# Redesigning a minibinder against a Trichoderma thioesterase domain

The binder covers a surface of this Trichoderma thioesterase domain-containing protein where helices, strands and loops meet, mixing aromatic and aliphatic side chains with scattered charges. All structures and outcomes here are computed predictions, untested by experiment.

Target: MSKINNEDDIERVQDWLDKFGKDKGWVHSLIPAIKIVSTDSTLPHPSVTFSFTVQDEHTNGMGNLHGGAAATLLDFLTSTALSLVSKPGFWQMMGVSRTLNTTYMRPIPAGMEVLIHGEILQVGKRLCALRGTVRRKSDGELLCICEHNKANVDPDPKL

Starting binder: MTEEEIKAFEERLEELEALLEEVREAKRNGTEVDSDWGVFSEFDLEFAINNFREFLKKAKEELAS

The predicted pose of the binder on its target:
Amino acid sequence: MSKINNEDDIERVQDWLDKFGKDKGWVHSLIPAIKIVSTDSTLPHPSVTFSFTVQDEHTNGMGNLHGGAAATLLDFLTSTALSLVSKPGFWQMMGVSRTLNTTYMRPIPAGMEVLIHGEILQVGKRLCALRGTVRRKSDGELLCICEHNKANVDPDPKL
Amino acid sequence: MTEEEIKAFEERLEELEALLEEVREAKRNGTEVDSDWGVFSEFDLEFAINNFREFLKKAKEELAS
Repeated sequence: MSKINNEDDIERVQDWLDKFGKDKGWVHSLIPAIKIVSTDSTLPHPSVTFSFTVQDEHTNGMGNLHGGAAATLLDFLTSTALSLVSKPGFWQMMGVSRTLNTTYMRPIPAGMEVLIHGEILQVGKRLCALRGTVRRKSDGELLCICEHNKANVDPDPKL
Repeated sequence: MTEEEIKAFEERLEELEALLEEVREAKRNGTEVDSDWGVFSEFDLEFAINNFREFLKKAKEELAS
């Protein structure tokens, strides 16, 4: 059973994208432009990669992806990596964010296609550490990074 | 999922709903919530609560079928 682009893994990530598309605010309008590129459930650092093309409605007054939209993308998309390891009692509900620290390195203009990579750095029963990157698809240039720490909110399964 | 597992998720949902109300009240009063969960935003809690509700709905439907 392949750990890269596993069909069940892709379906689990896609289910979360579909759910995000029903939400409001930035997430609702961002999802139609997001596609799953790959999943990799190989331990110890499972990951997902998405493509996204920056839309005009998500840009600031300078024509670049709004920092808030970028943070929103990283918040939700890095979290989907947890679906590669989740089960009831263990990150099934994707937890709640404790910190999300985003560093903007280069502008991301409208029309640019980027790859968004979300990776589990460490995951335990109560806490996880995720890392996100945004890279220009054409040459791999790093445009934005995040550190995203979450708390598991699933109940203890030992009943 | 078993009935016991469903009940555990329902109890956790109630805890999260109570925490959300505490967060909203603290925001109105300009104070902070003292919680073992840490400091969570209203938005993150609302999203988690909705996820629990949808998950429980599906789990109960599967158990009934």

Each variant edits the current lead, initially this 65-residue binder. Target residues are identified as such; all others are the binder's.

## W37S

Is the W37S variant predicted to bind more strongly or weakly than the current lead?

Result: Neither, about on par. Trp37, in the second helix, rests against target Val153, while serine finds no lasting partner. That hydrophobic contact seems dispensable here, and the starting design stays.

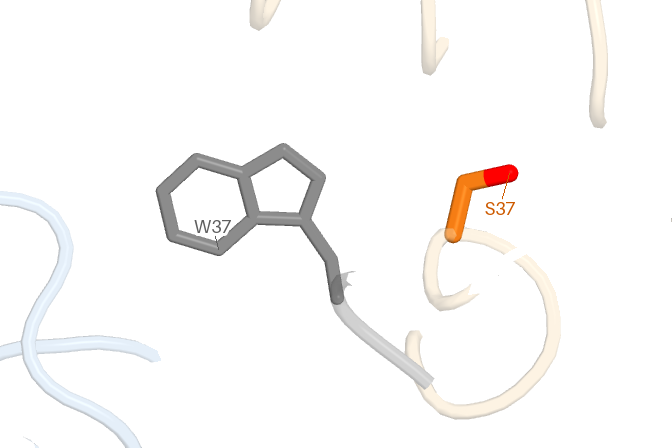
W37S, with no target residue near enough to draw; close-ups show old side chains gray, new ones orange and target residues blue. Here and below, any dashes link polar atoms that lie close in one sampled model; the text counts only contacts that most of the models share.

## D36Q

Is predicted binding enhanced by D36Q?

Result: Yes, enhanced. Asp36, in the second helix, has no steady partner. Neutral glutamine only grazes target Arg126, and Glu54 loses its salt bridge to target Lys19, so the contacts leave the gain unexplained. This variant becomes the current lead.

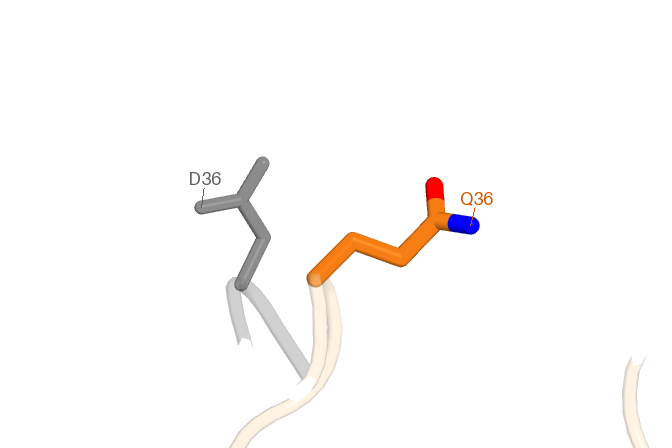
D36Q, with no target residue in range.

## R12Y + F47I

Is the interaction likely to be reinforced by R12Y + F47I?

Result: No, likely severely undermined, with no reliable pose. Arg12, in the first helix, had hydrogen-bonded to the backbone of target Val153 and Asp154, while Phe47, in the second, lay against target Phe20. Losing either arginine's donors or the aromatic pairing could matter.

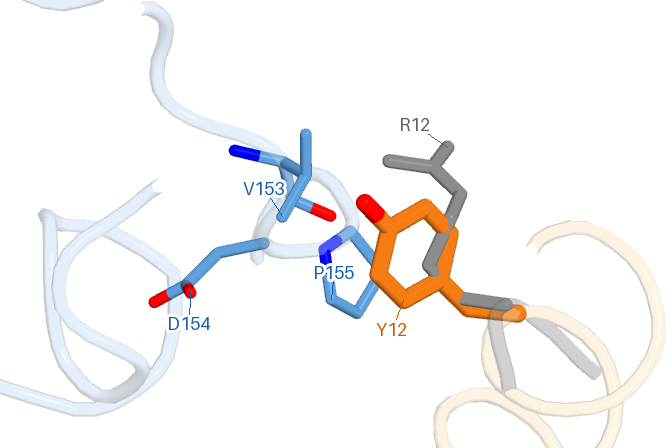
R12Y beside target Val153, Asp154 and Pro155.

## F9D

How is predicted binding affected by F9D?

Result: Very negatively, and the binder cannot be placed with confidence. Phe9, in the first helix, had nestled among target Pro88, Met93, Asp154 and Pro155. Aspartate probably suits this spot poorly, removing hydrophobic surface and bringing negative charge toward target Asp154.

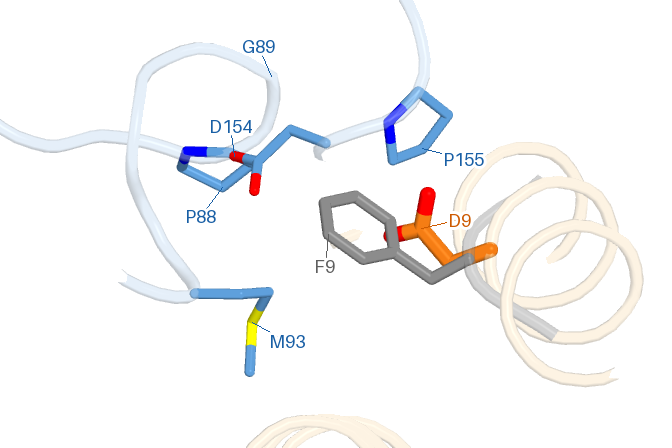
F9D with target Pro88, Gly89, Met93, Asp154 and Pro155.

## W37Y + D44Y + F47E

Is W37Y + D44Y + F47E a stronger or weaker predicted binder than the current lead?

Result: Much weaker. Along the second helix, Tyr37 loses tryptophan's contacts with target Arg98 and Val153, while Tyr44 still meets target Ser97. Glu47 trades contact with target Phe20 for a like charge near target Asp75, a plausible but unisolated cause.

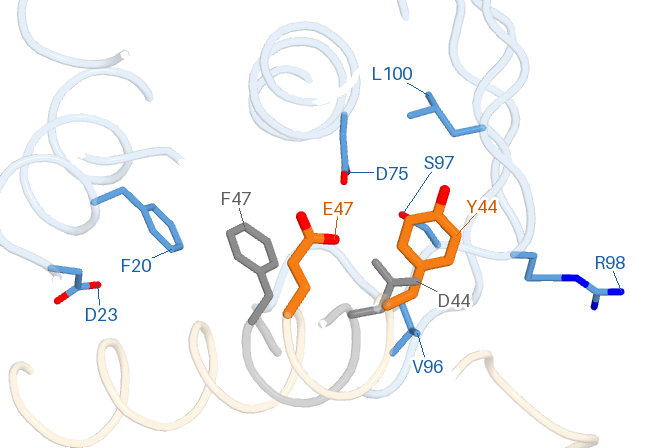
D44Y and F47E with target Phe20, Asp23, Asp75 and Ser97.

## W37F + G38S + N51R

Is computed binding enhanced by W37F + G38S + N51R?

Result: No, diminished. In the second helix, Phe37 loses the backbone hydrogen bond to target Arg98, and Ser38 loses glycine's faint contact with it. Arg51 keeps asparagine's contacts with target Trp16 and Met93 and adds a hydrogen bond to target Gly95, but nearby target Lys150 may repel it.

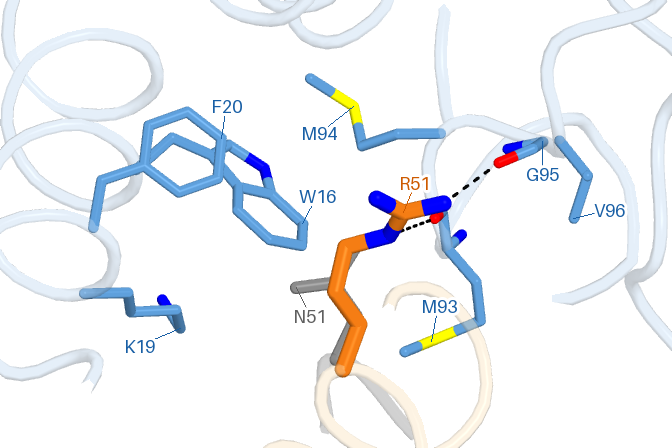
N51R with target Trp16, Lys19, Met93 and Gly95.

## W37N

Is the interaction likely to be reinforced by W37N?

Result: No, likely undermined. Asparagine retains neither tryptophan's contact with target Val153 nor its backbone hydrogen bond to target Arg98. Since the starting design tolerated serine here, the cost may depend on the pose or on asparagine's own shape.

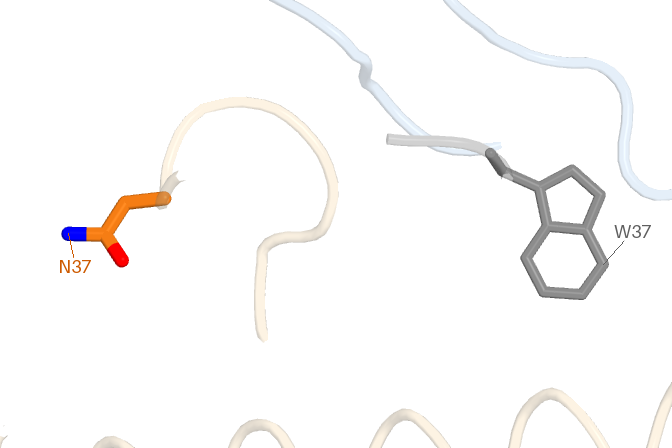
W37N, with no target residue close enough to show.

## W37N + F40A

How does W37N + F40A affect predicted binding?

Result: Very negatively, leaving no trustworthy pose. Phe40, in the second helix, had covered target Val96, Ser97 and Ala151. The drop exceeds that of W37N alone, suggesting that alanine is too small to replace the ring.

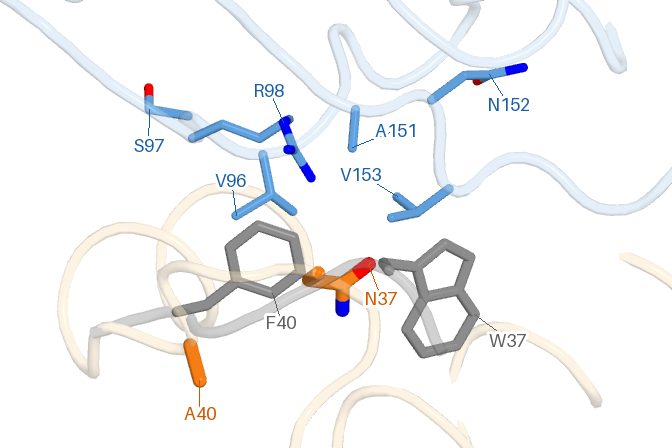
W37N and F40A with target Val96, Ser97, Arg98, Ala151 and Val153.

## W37Q + F47Y

Is W37Q + F47Y expected to bind more strongly or weakly than the current lead?

Result: Far more weakly, with its placement uncertain. Glutamine removes the ring that met target Val153, and tyrosine adds a hydroxyl to the ring facing target Phe20. Burying that polar group could be costly, but the edits cannot be separated.

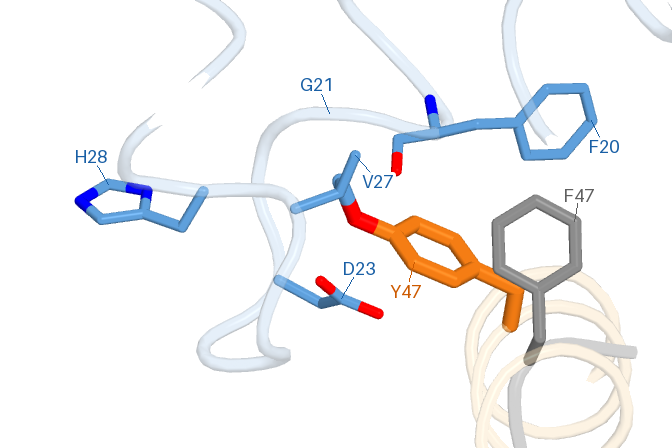
F47Y with target Phe20, Asp23 and Val27.

## R12I + W37A + F55Y

Is modelled binding enhanced by R12I + W37A + F55Y?

Result: No, greatly diminished, and no dependable pose emerges. Isoleucine cannot supply arginine's hydrogen bonds, alanine removes tryptophan's bulk, and a hydroxyl is added where Phe55, late in the second helix, met target Gln92 and Met93. Any could contribute.

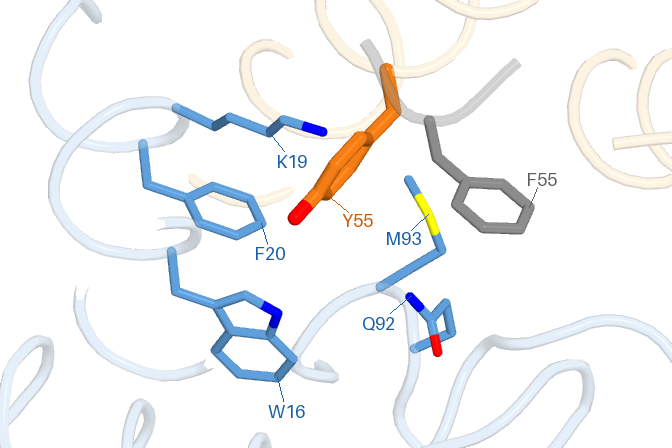
F55Y with target Trp16, Gln92 and Met93.

## W37S + S41F + N51L

Is the interaction likely to be reinforced by W37S + S41F + N51L?

Result: Yes, likely reinforced, and the pose shifts. Ser37 now meets target Thr99 and hydrogen-bonds to the backbone of target Leu100. Phe41 reaches target Val96, where serine had no partner. Leu51 exchanges asparagine's hydrogen bond for nonpolar contact across target Trp16, Lys19 and Met93.

Gln36 also gains hydrogen bonds to target Leu100 and Thr102, and Phe40 reaches target Ala71, though the first helix loses some contacts. The second helix appears better seated along the target strand. All three edits carry forward, with no one of them isolated as the cause.

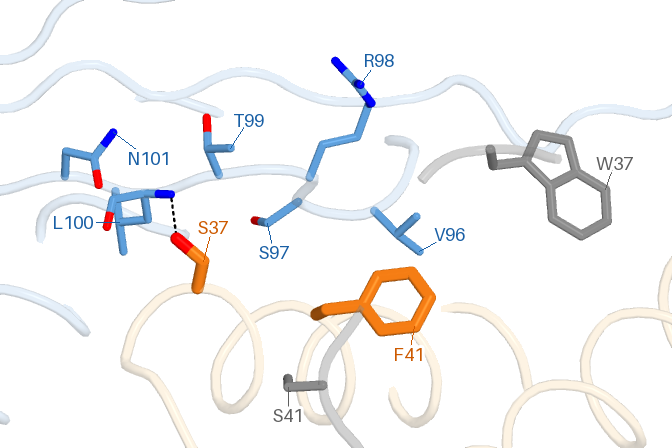
W37S and S41F beside target residues Val96 through Asn101.

## E4P + R12D + L51V

How is predicted binding affected by E4P + R12D + L51V?

Result: Very negatively, with no credible pose. Proline may distort the first helix where Glu4 met target Lys158. Asp12 reverses the charge beside target Asp154, and valine has less reach than leucine toward target Trp16. Each is a possible liability.

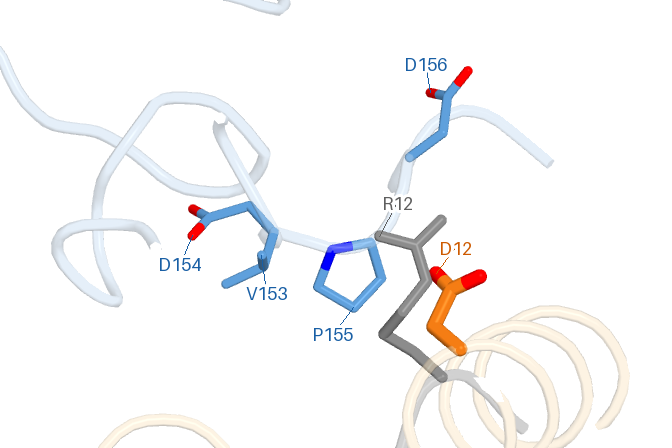
R12D with target Val153, Asp154, Pro155 and Asp156.

## K57A

Is K57A a stronger or weaker predicted binder than the current lead?

Result: Neither, roughly level. Late in the second helix, neither lysine nor alanine engages the target. Asp44 loses a salt bridge to target Lys150 and Ala8 regains target Pro155, to little net effect. The current lead stands.

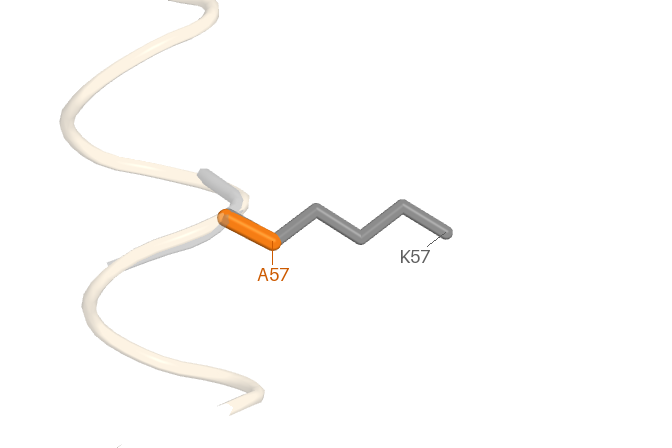
K57A, with no target residue in range.

## E5N + L51M + F55W

Is predicted binding enhanced by E5N + L51M + F55W?

Result: No, sharply diminished. Asn5, at a previously unengaged first-helix position, brushes target Lys158 and Leu159. Met51 loses leucine's contact with target Met93, which Trp55 still touches. Crowding by the larger ring is possible, but these modest changes hardly explain the drop.

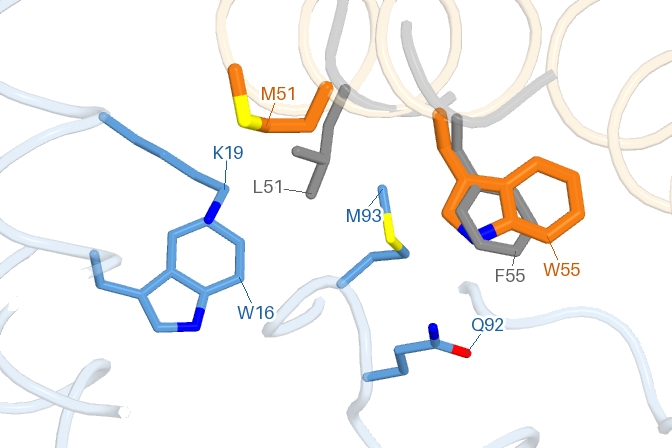
L51M and F55W with target Trp16, Lys19, Gln92 and Met93.

## R12G + F41Y + D44G

Is the interaction likely to be reinforced by R12G + F41Y + D44G?

Result: No, likely left as is, so the current lead stays. Gly12 gives up all of arginine's contacts, while Tyr41 keeps target Val96 and adds target Arg98. Gly44 loses aspartate's bonds to target Ser97 and Lys150 but escapes the like charge of target Asp75. Gains may offset losses, and Arg12 appears dispensable in this combination.

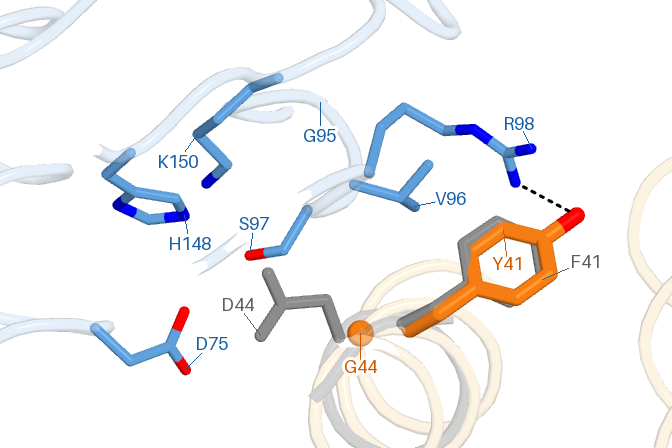
D44G and F41Y with target Asp75, Val96, Ser97, Arg98 and Lys150.

## D44S + R53E

How does D44S + R53E affect computed binding?

Result: Positively. Ser44 keeps contact with target Val96 and a hydrogen bond to the backbone of target Ser97. It gives up the salt bridge to target Lys150 but sheds the charge near target Asp75. Position 53, also in the second helix, stays unengaged, so relieved repulsion is a plausible, unproven explanation. Both edits join the current lead.

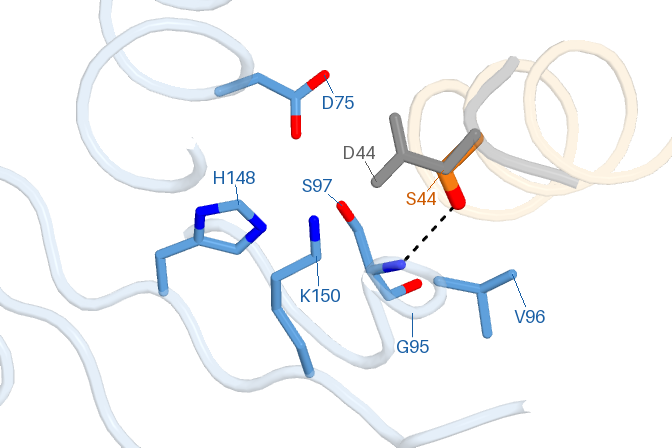
D44S with target Asp75, Val96, Ser97 and Lys150.

## F40A + I49V

Is F40A + I49V predicted to bind more strongly or weakly than the current lead?

Result: More weakly. Phe40 spans target Ala71, Thr72, Asp75 and Leu100, whereas alanine reaches only the last. Position 49, further along the helix, has no steady partner either way, pointing to the lost ring as the likelier cause.

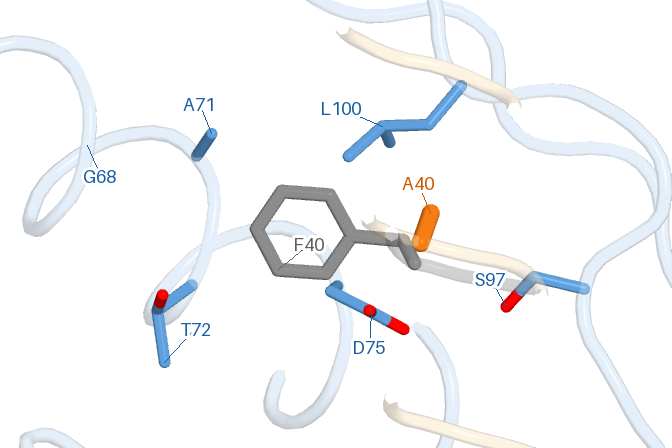
F40A with target Ala71, Thr72, Asp75 and Leu100.

## K7Q

Is modelled binding enhanced by K7Q?

Result: No, essentially unaltered. Neither lysine nor glutamine at this first-helix position holds on to the target, and a new contact between Phe43 and target Asp23 brings no clear benefit. The edit is not kept.

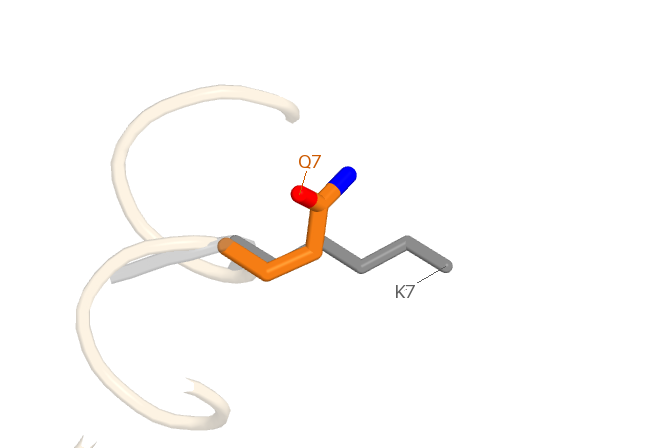
K7Q, with no target residue near enough to draw.

## K7Q + E32G + F40A

Is the interaction likely to be reinforced by K7Q + E32G + F40A?

Result: No, likely undermined. Position 7 and loop position 32 stay out of contact, while Ala40 again retains only target Leu100. Gln36 reaches target Ala71, apparently without compensating. With K7Q neutral alone, suspicion falls on F40A, though glycine could also loosen the loop.

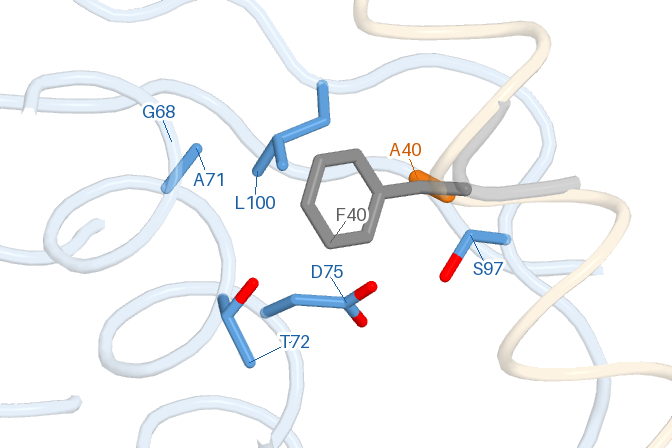
F40A with target Gly68, Ala71, Thr72, Asp75, Ser97 and Leu100.

## The final design

The best design carries D36Q, W37S, S41F, D44S, N51L and R53E. It is predicted to bind far better than the start, with a confidently modelled interface.

Final binder: MTEEEIKAFEERLEELEALLEEVREAKRNGTEVDSQSGVFFEFSLEFAINLFEEFLKKAKEELAS

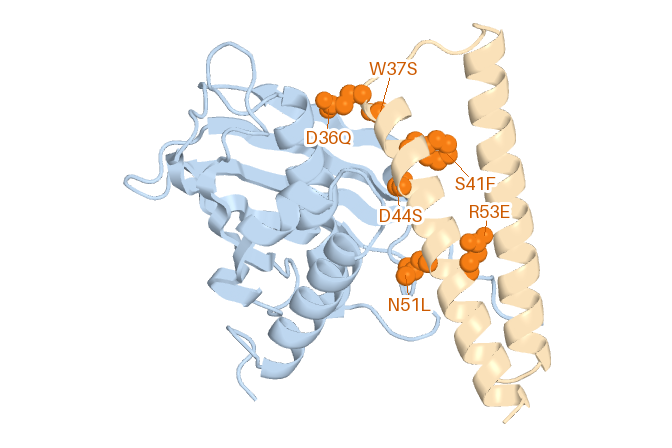
The final complex, with the target pale blue, the binder pale orange and side chains that differ from the start as orange spheres.

## What this target wants

The predictions favor a largely hydrophobic face: Phe9 against target Met93 and Pro155, Phe40 between target Ala71 and Leu100, and Phe47 against target Trp16 and Phe20. Leu51, Phe52 and Phe55 gather around target Met93, while Phe43 covers target Val27 and Phe76. An aromatic ring at 41 suits target Val96.

Along the target strand, they favor neutral polar side chains: Gln36 and Ser37 hydrogen-bonding to the backbone of target Leu100, and Ser44 to that of target Ser97. Arg12 anchors to the loop at target Val153 and Asp154, although one combination manages without it.

They disfavor aspartate at 9, shrinking Phe40 and, less certainly, negative charge near target Asp75. Replacing Phe47 or Phe55 also looks risky, though neither is changed alone.